Side chain choices for a nanobody against TEN1

The chemical problem at this site is that oily and polar groups sit side by side. The target, the CST complex subunit TEN1 from Carnivora, presents leucines and a methionine among amides and charged side chains, spread over a helix, strands and loops. A binder has to cover nonpolar surface without leaving buried polar groups unpartnered.

Target sequence: MLPKPGIYYFPWEVSAGQVPDGGALRTFGRLCLYDMTQSRMTLRAQHGSDEHQILVCTKLVEPFQAQIDSLYLVLGELEHQDGGSVVKARVLTCVEGMNLPLLEQAVREQRRYQEERDSSR

Starting nanobody: QWQLVESGGGLVQAGGSLRLSCTASGFTVSDGVTGWYRQTAGNEREWVAFINRHGSTHYADSVKGRFTISRDNAKNTVYLQMNSLKPEDTAVYYCATVILDDYGIKQYWGQGTPVTVSS

Computed backbone of the complex, before any changes:
Amino acid sequence: MLPKPGIYYFPWEVSAGQVPDGGALRTFGRLCLYDMTQSRMTLRAQHGSDEHQILVCTKLVEPFQAQIDSLYLVLGELEHQDGGSVVKARVLTCVEGMNLPLLEQAVREQRRYQEERDSSR
Amino acid sequence: QWQLVESGGGLVQAGGSLRLSCTASGFTVSDGVTGWYRQTAGNEREWVAFINRHGSTHYADSVKGRFTISRDNAKNTVYLQMNSLKPEDTAVYYCATVILDDYGIKQYWGQGTPVTVSS
């Protein structure tokens, strides 16, 4: 079953709690830790001088070959759990070789377009 | 099959100009964000400029005021006009296009075109 398309959020928006519980989202980050026994990934992203982390449940996308330090795009739903929020991944894509500035600009453009439509400007 | 092909590189003296072209086939370049990147030996790729779907442009500080990115949708081509070239601009220049769709992301990279700026 295809997941619902999610709104693109920057990783620092996800870590700041801007995504509603149960909300569909797309976000990205660099894989820093994968715990196969718990089906859990930790993605990291830099925003200015700050590092942000996103927890991702991989249960629905197993099996896959995790590549540490690679950039991943995730589509899934946010779930609030004890100790924080987790993205329940429906799609994980390794975007090897992608430069972060280009991806970030693509996300900014798509978010601005969606916001303009929703606000009926 | 898709292709993204850079051209226009070469040898130029400092202070000179070059125009790089990045031509796409098999996909529409204006459906996404296209960027130029450069790489010197032993270093990671450095972004240079990008143009978004609506035609807005952005530049790295190191090239702002000297380089201009543009797009010709009829030719499915993105250009990088490089003026006032410096030896520090010597690199292999790559173009890439990112298209975000409902369920994923498509990334297209070119093979690169070498640029050498001599003093």
């Amino acid at each position: 079953m295809l997941p619902k398309p999610g709104i693109y959020y920057f990783p620092w928006e996800v870590s700041a709690g801007q995504v509603p519980d149960g909300g569909a989202l797309r976000t990205f980050g660099r894989l820093c830790l994968y715990d196969m026994t718990q089906s859990r990934m930790t993605l990291r992203a830099q925003h200015g001088s700050d590092e942000h982390q996103i927890l991702v449940c991989t249960k629905l996308v197993e099996p896959f070959q995790a590549q540490i330090d690679s950039l991943y795009l995730v589509l899934g739903e946010l779930e609030h759990q004890d100790g924080g929020s987790v993205v329940k991944a429906r799609v994980l894509t390794c975007v090897e070789g992608m430069n972060l500035p280009l991806l970030e600009q693509a996300v900014r453009e798509q978010r601005r377009y969606q916001e303009e439509r929703d606000s009926s400007r | 099959q898709w292709q993204l092909v850079e051209s226009g590189g070469g040898l130029v003296q400092a202070g000179g100009s070059l125009r790089l072209s990045c031509t796409a086939s098999g996909f529409t370049v204006s459906d996404g964000v296209t960027g130029w990147y450069r790489q010197t030996a032993g270093n990671e790729r450095e972004w240079v400029a990008f143009i978004n779907r609506h035609g807005s442009t952005h530049y790295a500080d190191s090239v702002k005021g000297r380089f201009t990115i543009s797009r010709d949708n009829a030719k499915n081509t993105v250009y990088l006009q490089m003026n006032s070239l410096k030896p520090e601009d010597t690199a292999v220049y790559y173009c890439a296009t990112v298209i975000l769709d409902d369920y994923g992301i498509k990334q297209y990279w070119g093979q690169g075109t070498p640029v050498t700026v001599s003093s």

Numbering is sequential along each chain and follows no antibody scheme. Every structure and outcome here comes from computer prediction, and nothing has been measured at the bench. Each trial is compared with the parent sequence, meaning the best design so far, and all swaps are in the binder.

1. I105V shortens a CDR3 side chain that rests against target L73, M98 and L103. Checked in silico, it looks like an upgrade. Valine keeps L73 and M98 but no longer reaches L103, so the smaller residue may simply fit more comfortably. I105V enters the parent sequence.

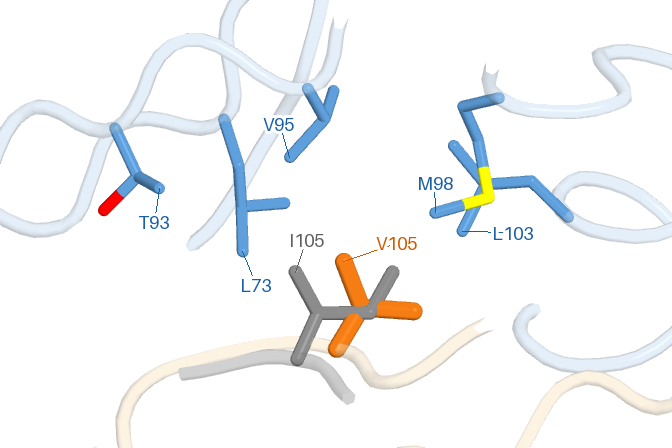
I105V near target L73, M98 and L103, with the old side chain gray, the new one orange and target residues blue. Throughout, dashed lines are the polar contacts of just the one model drawn; the text counts only contacts that most of the models share.

2. V105Y puts an aromatic ring where valine meets target L73 and M98. If this swap is made, binding is predicted to be poorer. The model cannot place the variant reliably, though crowding would fit valine ranking above both larger residues. Valine stays.

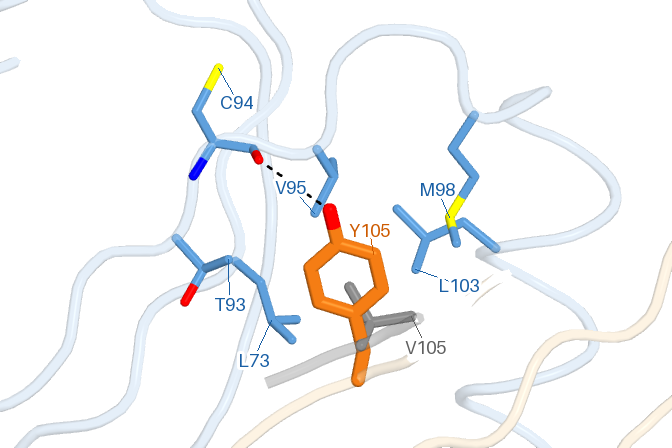
V105Y beside target L73, T93, M98 and L103.

3. F50G removes a CDR2 ring lying on target L102 and Q105, while T97I changes a CDR3 residue that grazes L102. Adding both is expected to weaken binding. No dependable complex emerges. Losing the ring's cover of the helix is a plausible cost, but the swaps are not separated, and neither is kept.

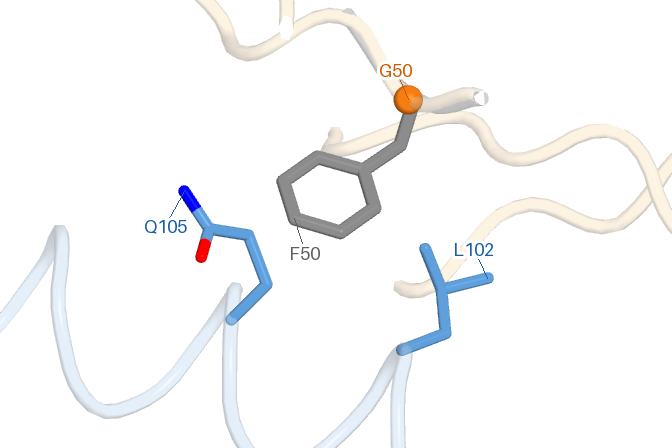
F50G near target L102 and Q105, with the variant laid onto the earlier design's pose.

4. V98I and Y103E both alter CDR3, where V98 touches target L102, and Y103 lies against target L2, P3 and P5 and hydrogen bonds to the P3 backbone. As a variant of the parent sequence, this is a weaker predicted binder and is dropped. Its geometry is uncertain. Glutamate may suit that nonpolar stretch poorly, although V98I could also contribute.

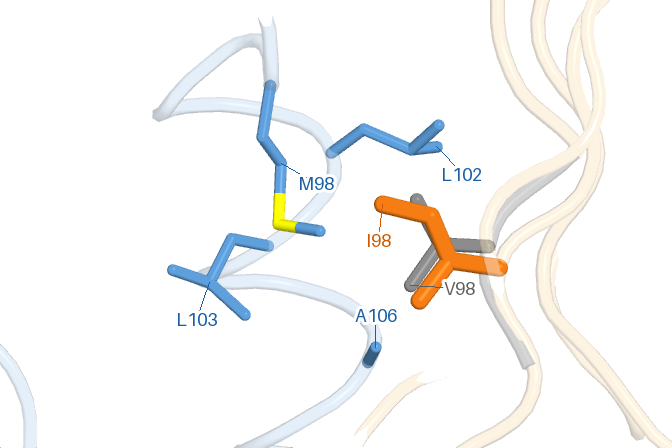
V98I among target M98, L102, L103 and A106.

5. G35Y changes a CDR1 glycine just within reach of target L102. It comes with D102Y in CDR3, where aspartate contacts target P5 and hydrogen bonds through its backbone to target R26. In the computational screen, the pair is predicted to weaken binding greatly and is discarded. Either ring might crowd the interface, but there is no trustworthy pose to check.

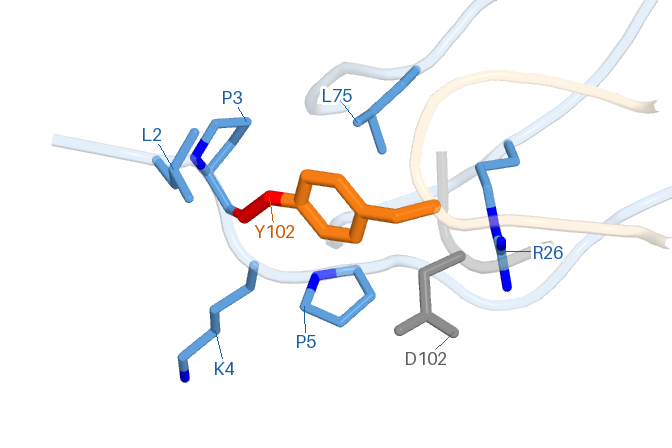
D102Y near target P3, K4, P5 and R26.

6. H58E replaces a CDR2 histidine that only brushes target Q105 in the current parent sequence. On a computational check, this looks like a step up. Glutamate hydrogen bonds to Q105, and a carboxylate is a good acceptor for an amide. That may outweigh the loss of binder Y37's contact with target L102 and binder G104's backbone bond to target Y8. H58E is carried forward.

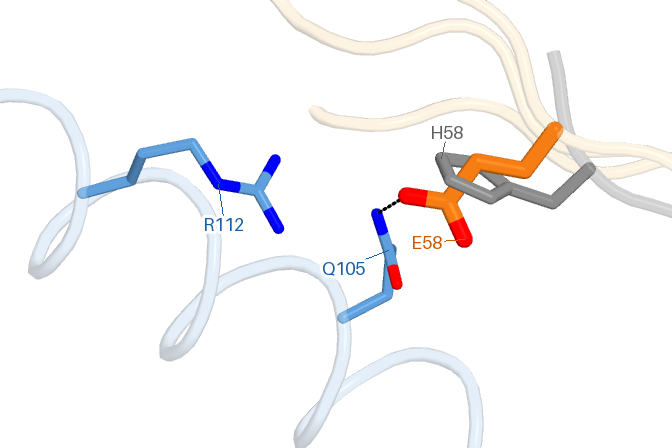
H58E with target Q105 and R112.

7. D101N neutralizes a CDR3 residue whose backbone hydrogen bonds to target R26. With this swap, modelled binding is far poorer. The backbone bond survives, while binder V33 loses target L102 and binder Y37 loses its packing against target N99. Attraction between aspartate and arginine may matter, but the local contacts do not explain so large a drop. Aspartate stays.

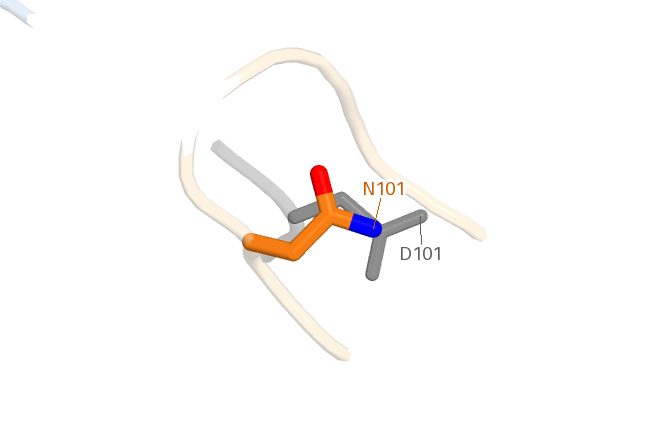
D101N, with no target residue close enough to draw.

8. V98L lengthens the CDR3 side chain that sits on target L102. Adding it should, by the prediction, make binding much weaker. Leucine reaches target M98, L102 and L103, yet binder N52 loses its hydrogen bond to target Q105, binder V105 leaves target M98, and binder Q107 loses its bond to the target G97 backbone. The extra bulk may shift its neighbors in this background. The parent sequence is unchanged.

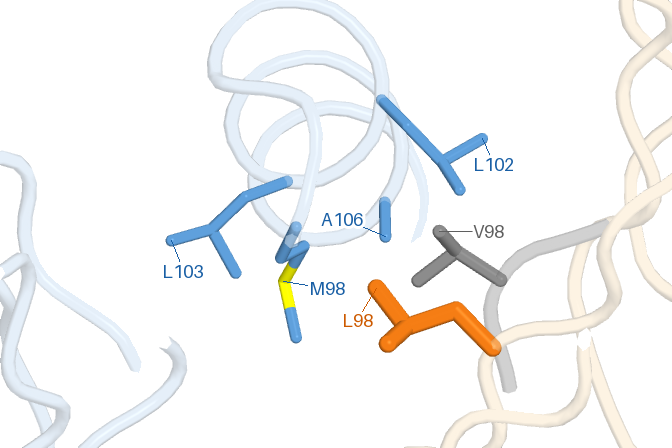
V98L against target M98, L102, L103 and A106.

9. Y103F removes the hydroxyl from a tyrosine that covers target L2, P3, P5 and L75 and bonds to the P3 backbone. This variant is computed to be a weaker binder than the parent sequence. Phenylalanine retains only its packing with P3 and L75, suggesting that the hydrogen bond also holds the ring in place. Tyrosine is retained.

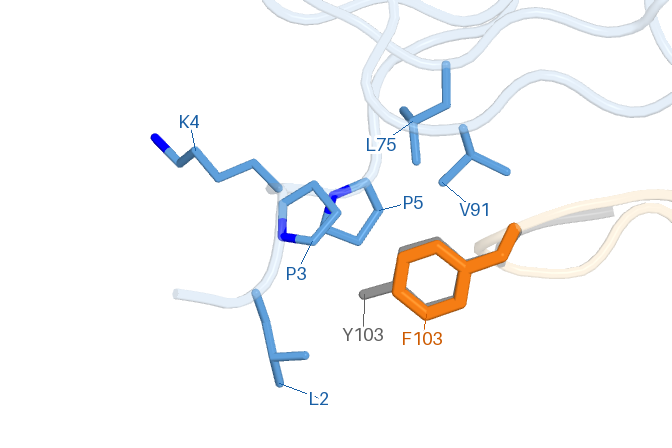
Y103F beside target L2, P3, P5 and L75.

10. L100H changes a CDR3 leucine nestled among target Y8, A106, V107 and Q110. The screen predicts a large loss of binding, so leucine stays. No reliable arrangement is found, but a polar imidazole probably makes a poor substitute on this largely nonpolar patch.

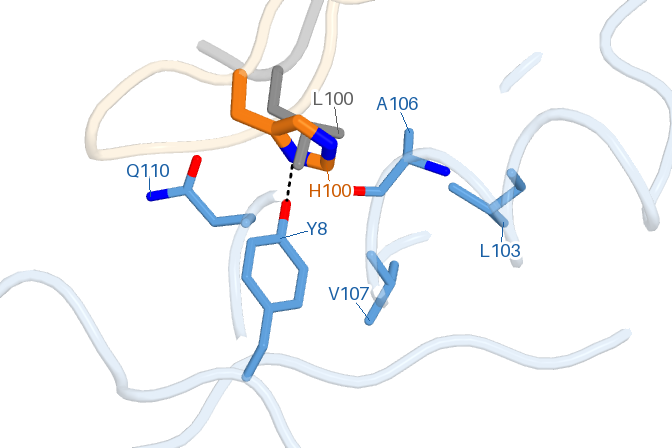
L100H among target Y8, A106, V107 and Q110.

11. H54R replaces a CDR2 histidine leaning on target Y113. If it is made, binding is expected to be poorer. Arginine forms a salt bridge with target E116 instead, and binder N52 loses its bond to target Q105. The new ion pair may not repay those losses, and the swap is dropped.

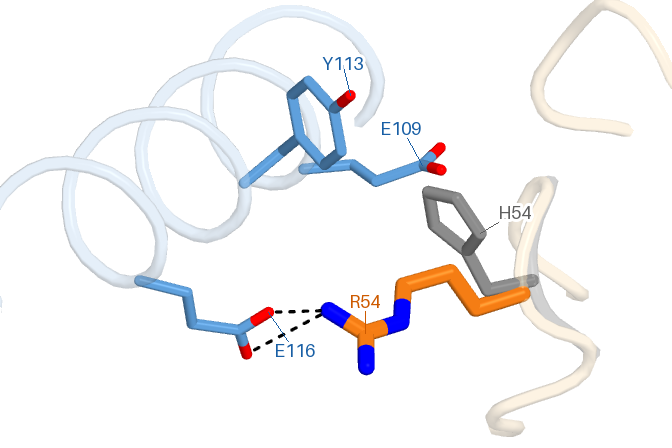
H54R near target E109, Y113 and E116.

12. F50L trades the ring over target L102 and Q105 for a smaller aliphatic group. Adding it is predicted to loosen binding. Leucine touches only Q105, and binder N52 again loses its bond to that residue. The ring's reach seems useful, so phenylalanine stays.

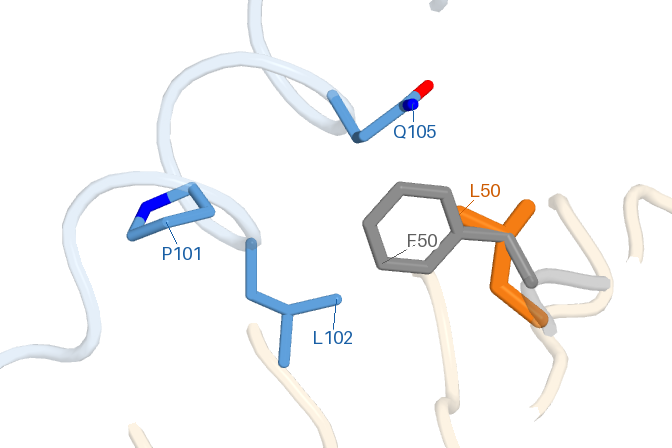
F50L with target P101, L102 and Q105.

13. V98L, at the valine touching target L102, is now paired with G104S, at a CDR3 glycine that skims target Y8 and L73. Relative to the parent sequence, this is a stronger predicted binder. Leucine again meets target M98, L102 and L103, while serine makes no consistent target contact. Only G104S separates this from trial 8, so serine helps when leucine is present, perhaps by shaping the loop. It is untested alone. Both swaps are kept.

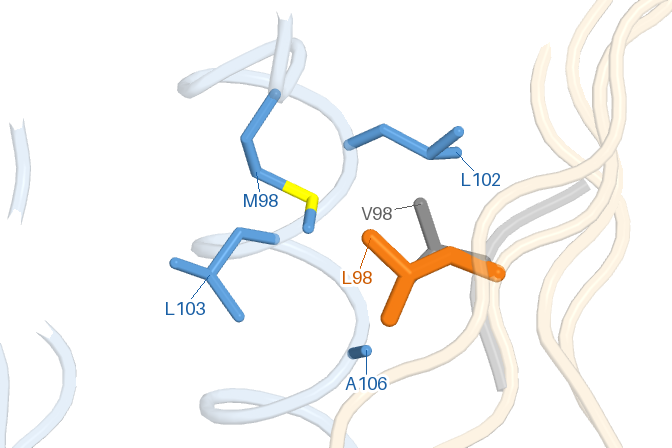
V98L in the double swap, with target M98, L102, L103 and A106.

14. V33S alters a CDR1 valine contacting target L102, Q105 and A106, and N52G removes a CDR2 side chain that bonds to Q105 and touches target E109. Together they are predicted to strengthen binding, and both are adopted. The new residues make only glancing contact, but the binder's G55 backbone and S56 backbone and side chain now hydrogen bond to E109. Glycine may let the loop settle around that carboxylate, though neither swap is isolated. In exchange, binder H54 loses a bond to E109, and binder Y37 and L100 stop packing against target N99 and V107, respectively.

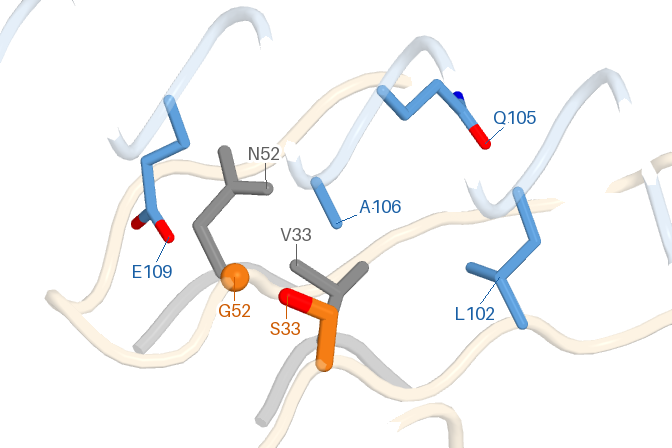
V33S and N52G beside target L102, Q105, A106 and E109.

15. G52W installs an indole where glycine scarcely meets target E109. Checked in silico, it looks like a major downgrade. Tryptophan lies against target E109 and R112, but E109 loses its packing with binder H54 and its bond to the binder G55 backbone. Binder Y37's bond to target N99 also goes. The ring probably props the loop away from the helix. Glycine stays.

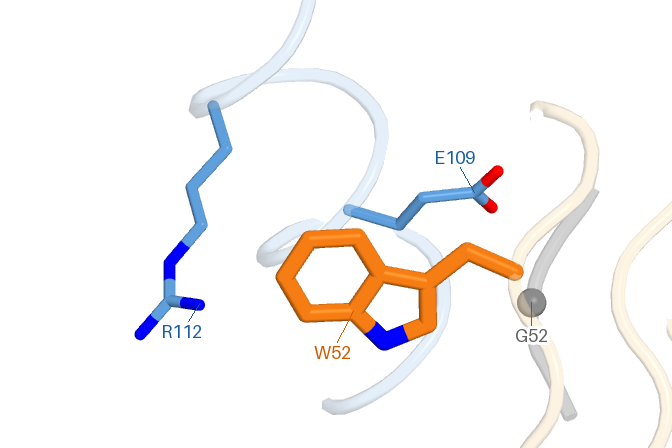
G52W with target E109 and R112.

16. S33Y enlarges a serine in light contact with target L102, A106 and E109. With this swap, predicted binding is comparable. Tyrosine rests on A106 and E109, so the position appears to accept a ring without profiting from it. The parent sequence keeps serine.

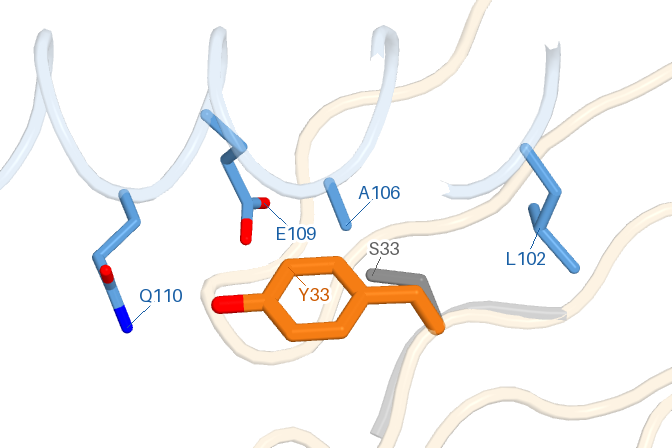
S33Y near target L102, A106, E109 and Q110.

The best design overall comes from trial 14 and carries V33S, N52G, H58E, V98L, G104S and I105V. Its interface is confidently modelled, and its predicted binding is far better than that of the start.

Final sequence: QWQLVESGGGLVQAGGSLRLSCTASGFTVSDGSTGWYRQTAGNEREWVAFIGRHGSTEYADSVKGRFTISRDNAKNTVYLQMNSLKPEDTAVYYCATLILDDYSVKQYWGQGTPVTVSS

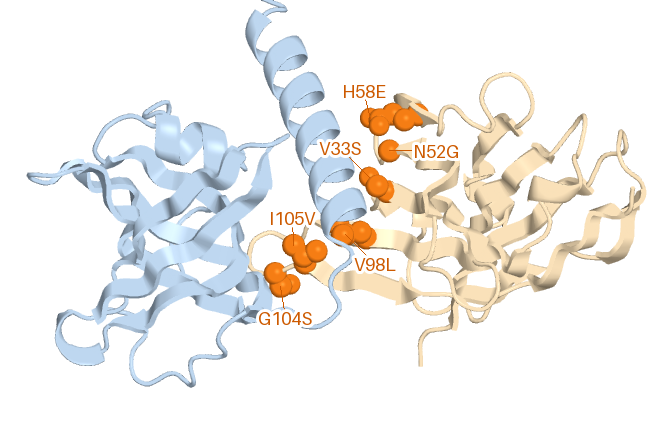
The whole final complex, with the target pale blue, the binder pale orange and side chains that differ from the start as orange spheres.

Against this target, the predictions favor a CDR3 with carefully sized nonpolar side chains: leucine at 100 against target Y8 and A106, valine at 105 against target L73 and M98, and leucine at 98 provided serine occupies 104. They also favor aspartate at binder 101 and tyrosine at 103, whose hydroxyl reaches the target P3 backbone. In CDR2, they prefer phenylalanine at 50 over the helix, histidine at 54, and glutamate at 58, which in the final model pairs with target Q105 and R108. Glycine at binder 52, introduced with serine at 33, accompanies backbone bonding around target E109.

The models argue against large rings at binder 52 and 105, histidine at 100, arginine at 54 and smaller residues at 50. Extra contacts alone are a poor guide, since a side chain that touches more of TEN1 can cost its neighbors their own interactions.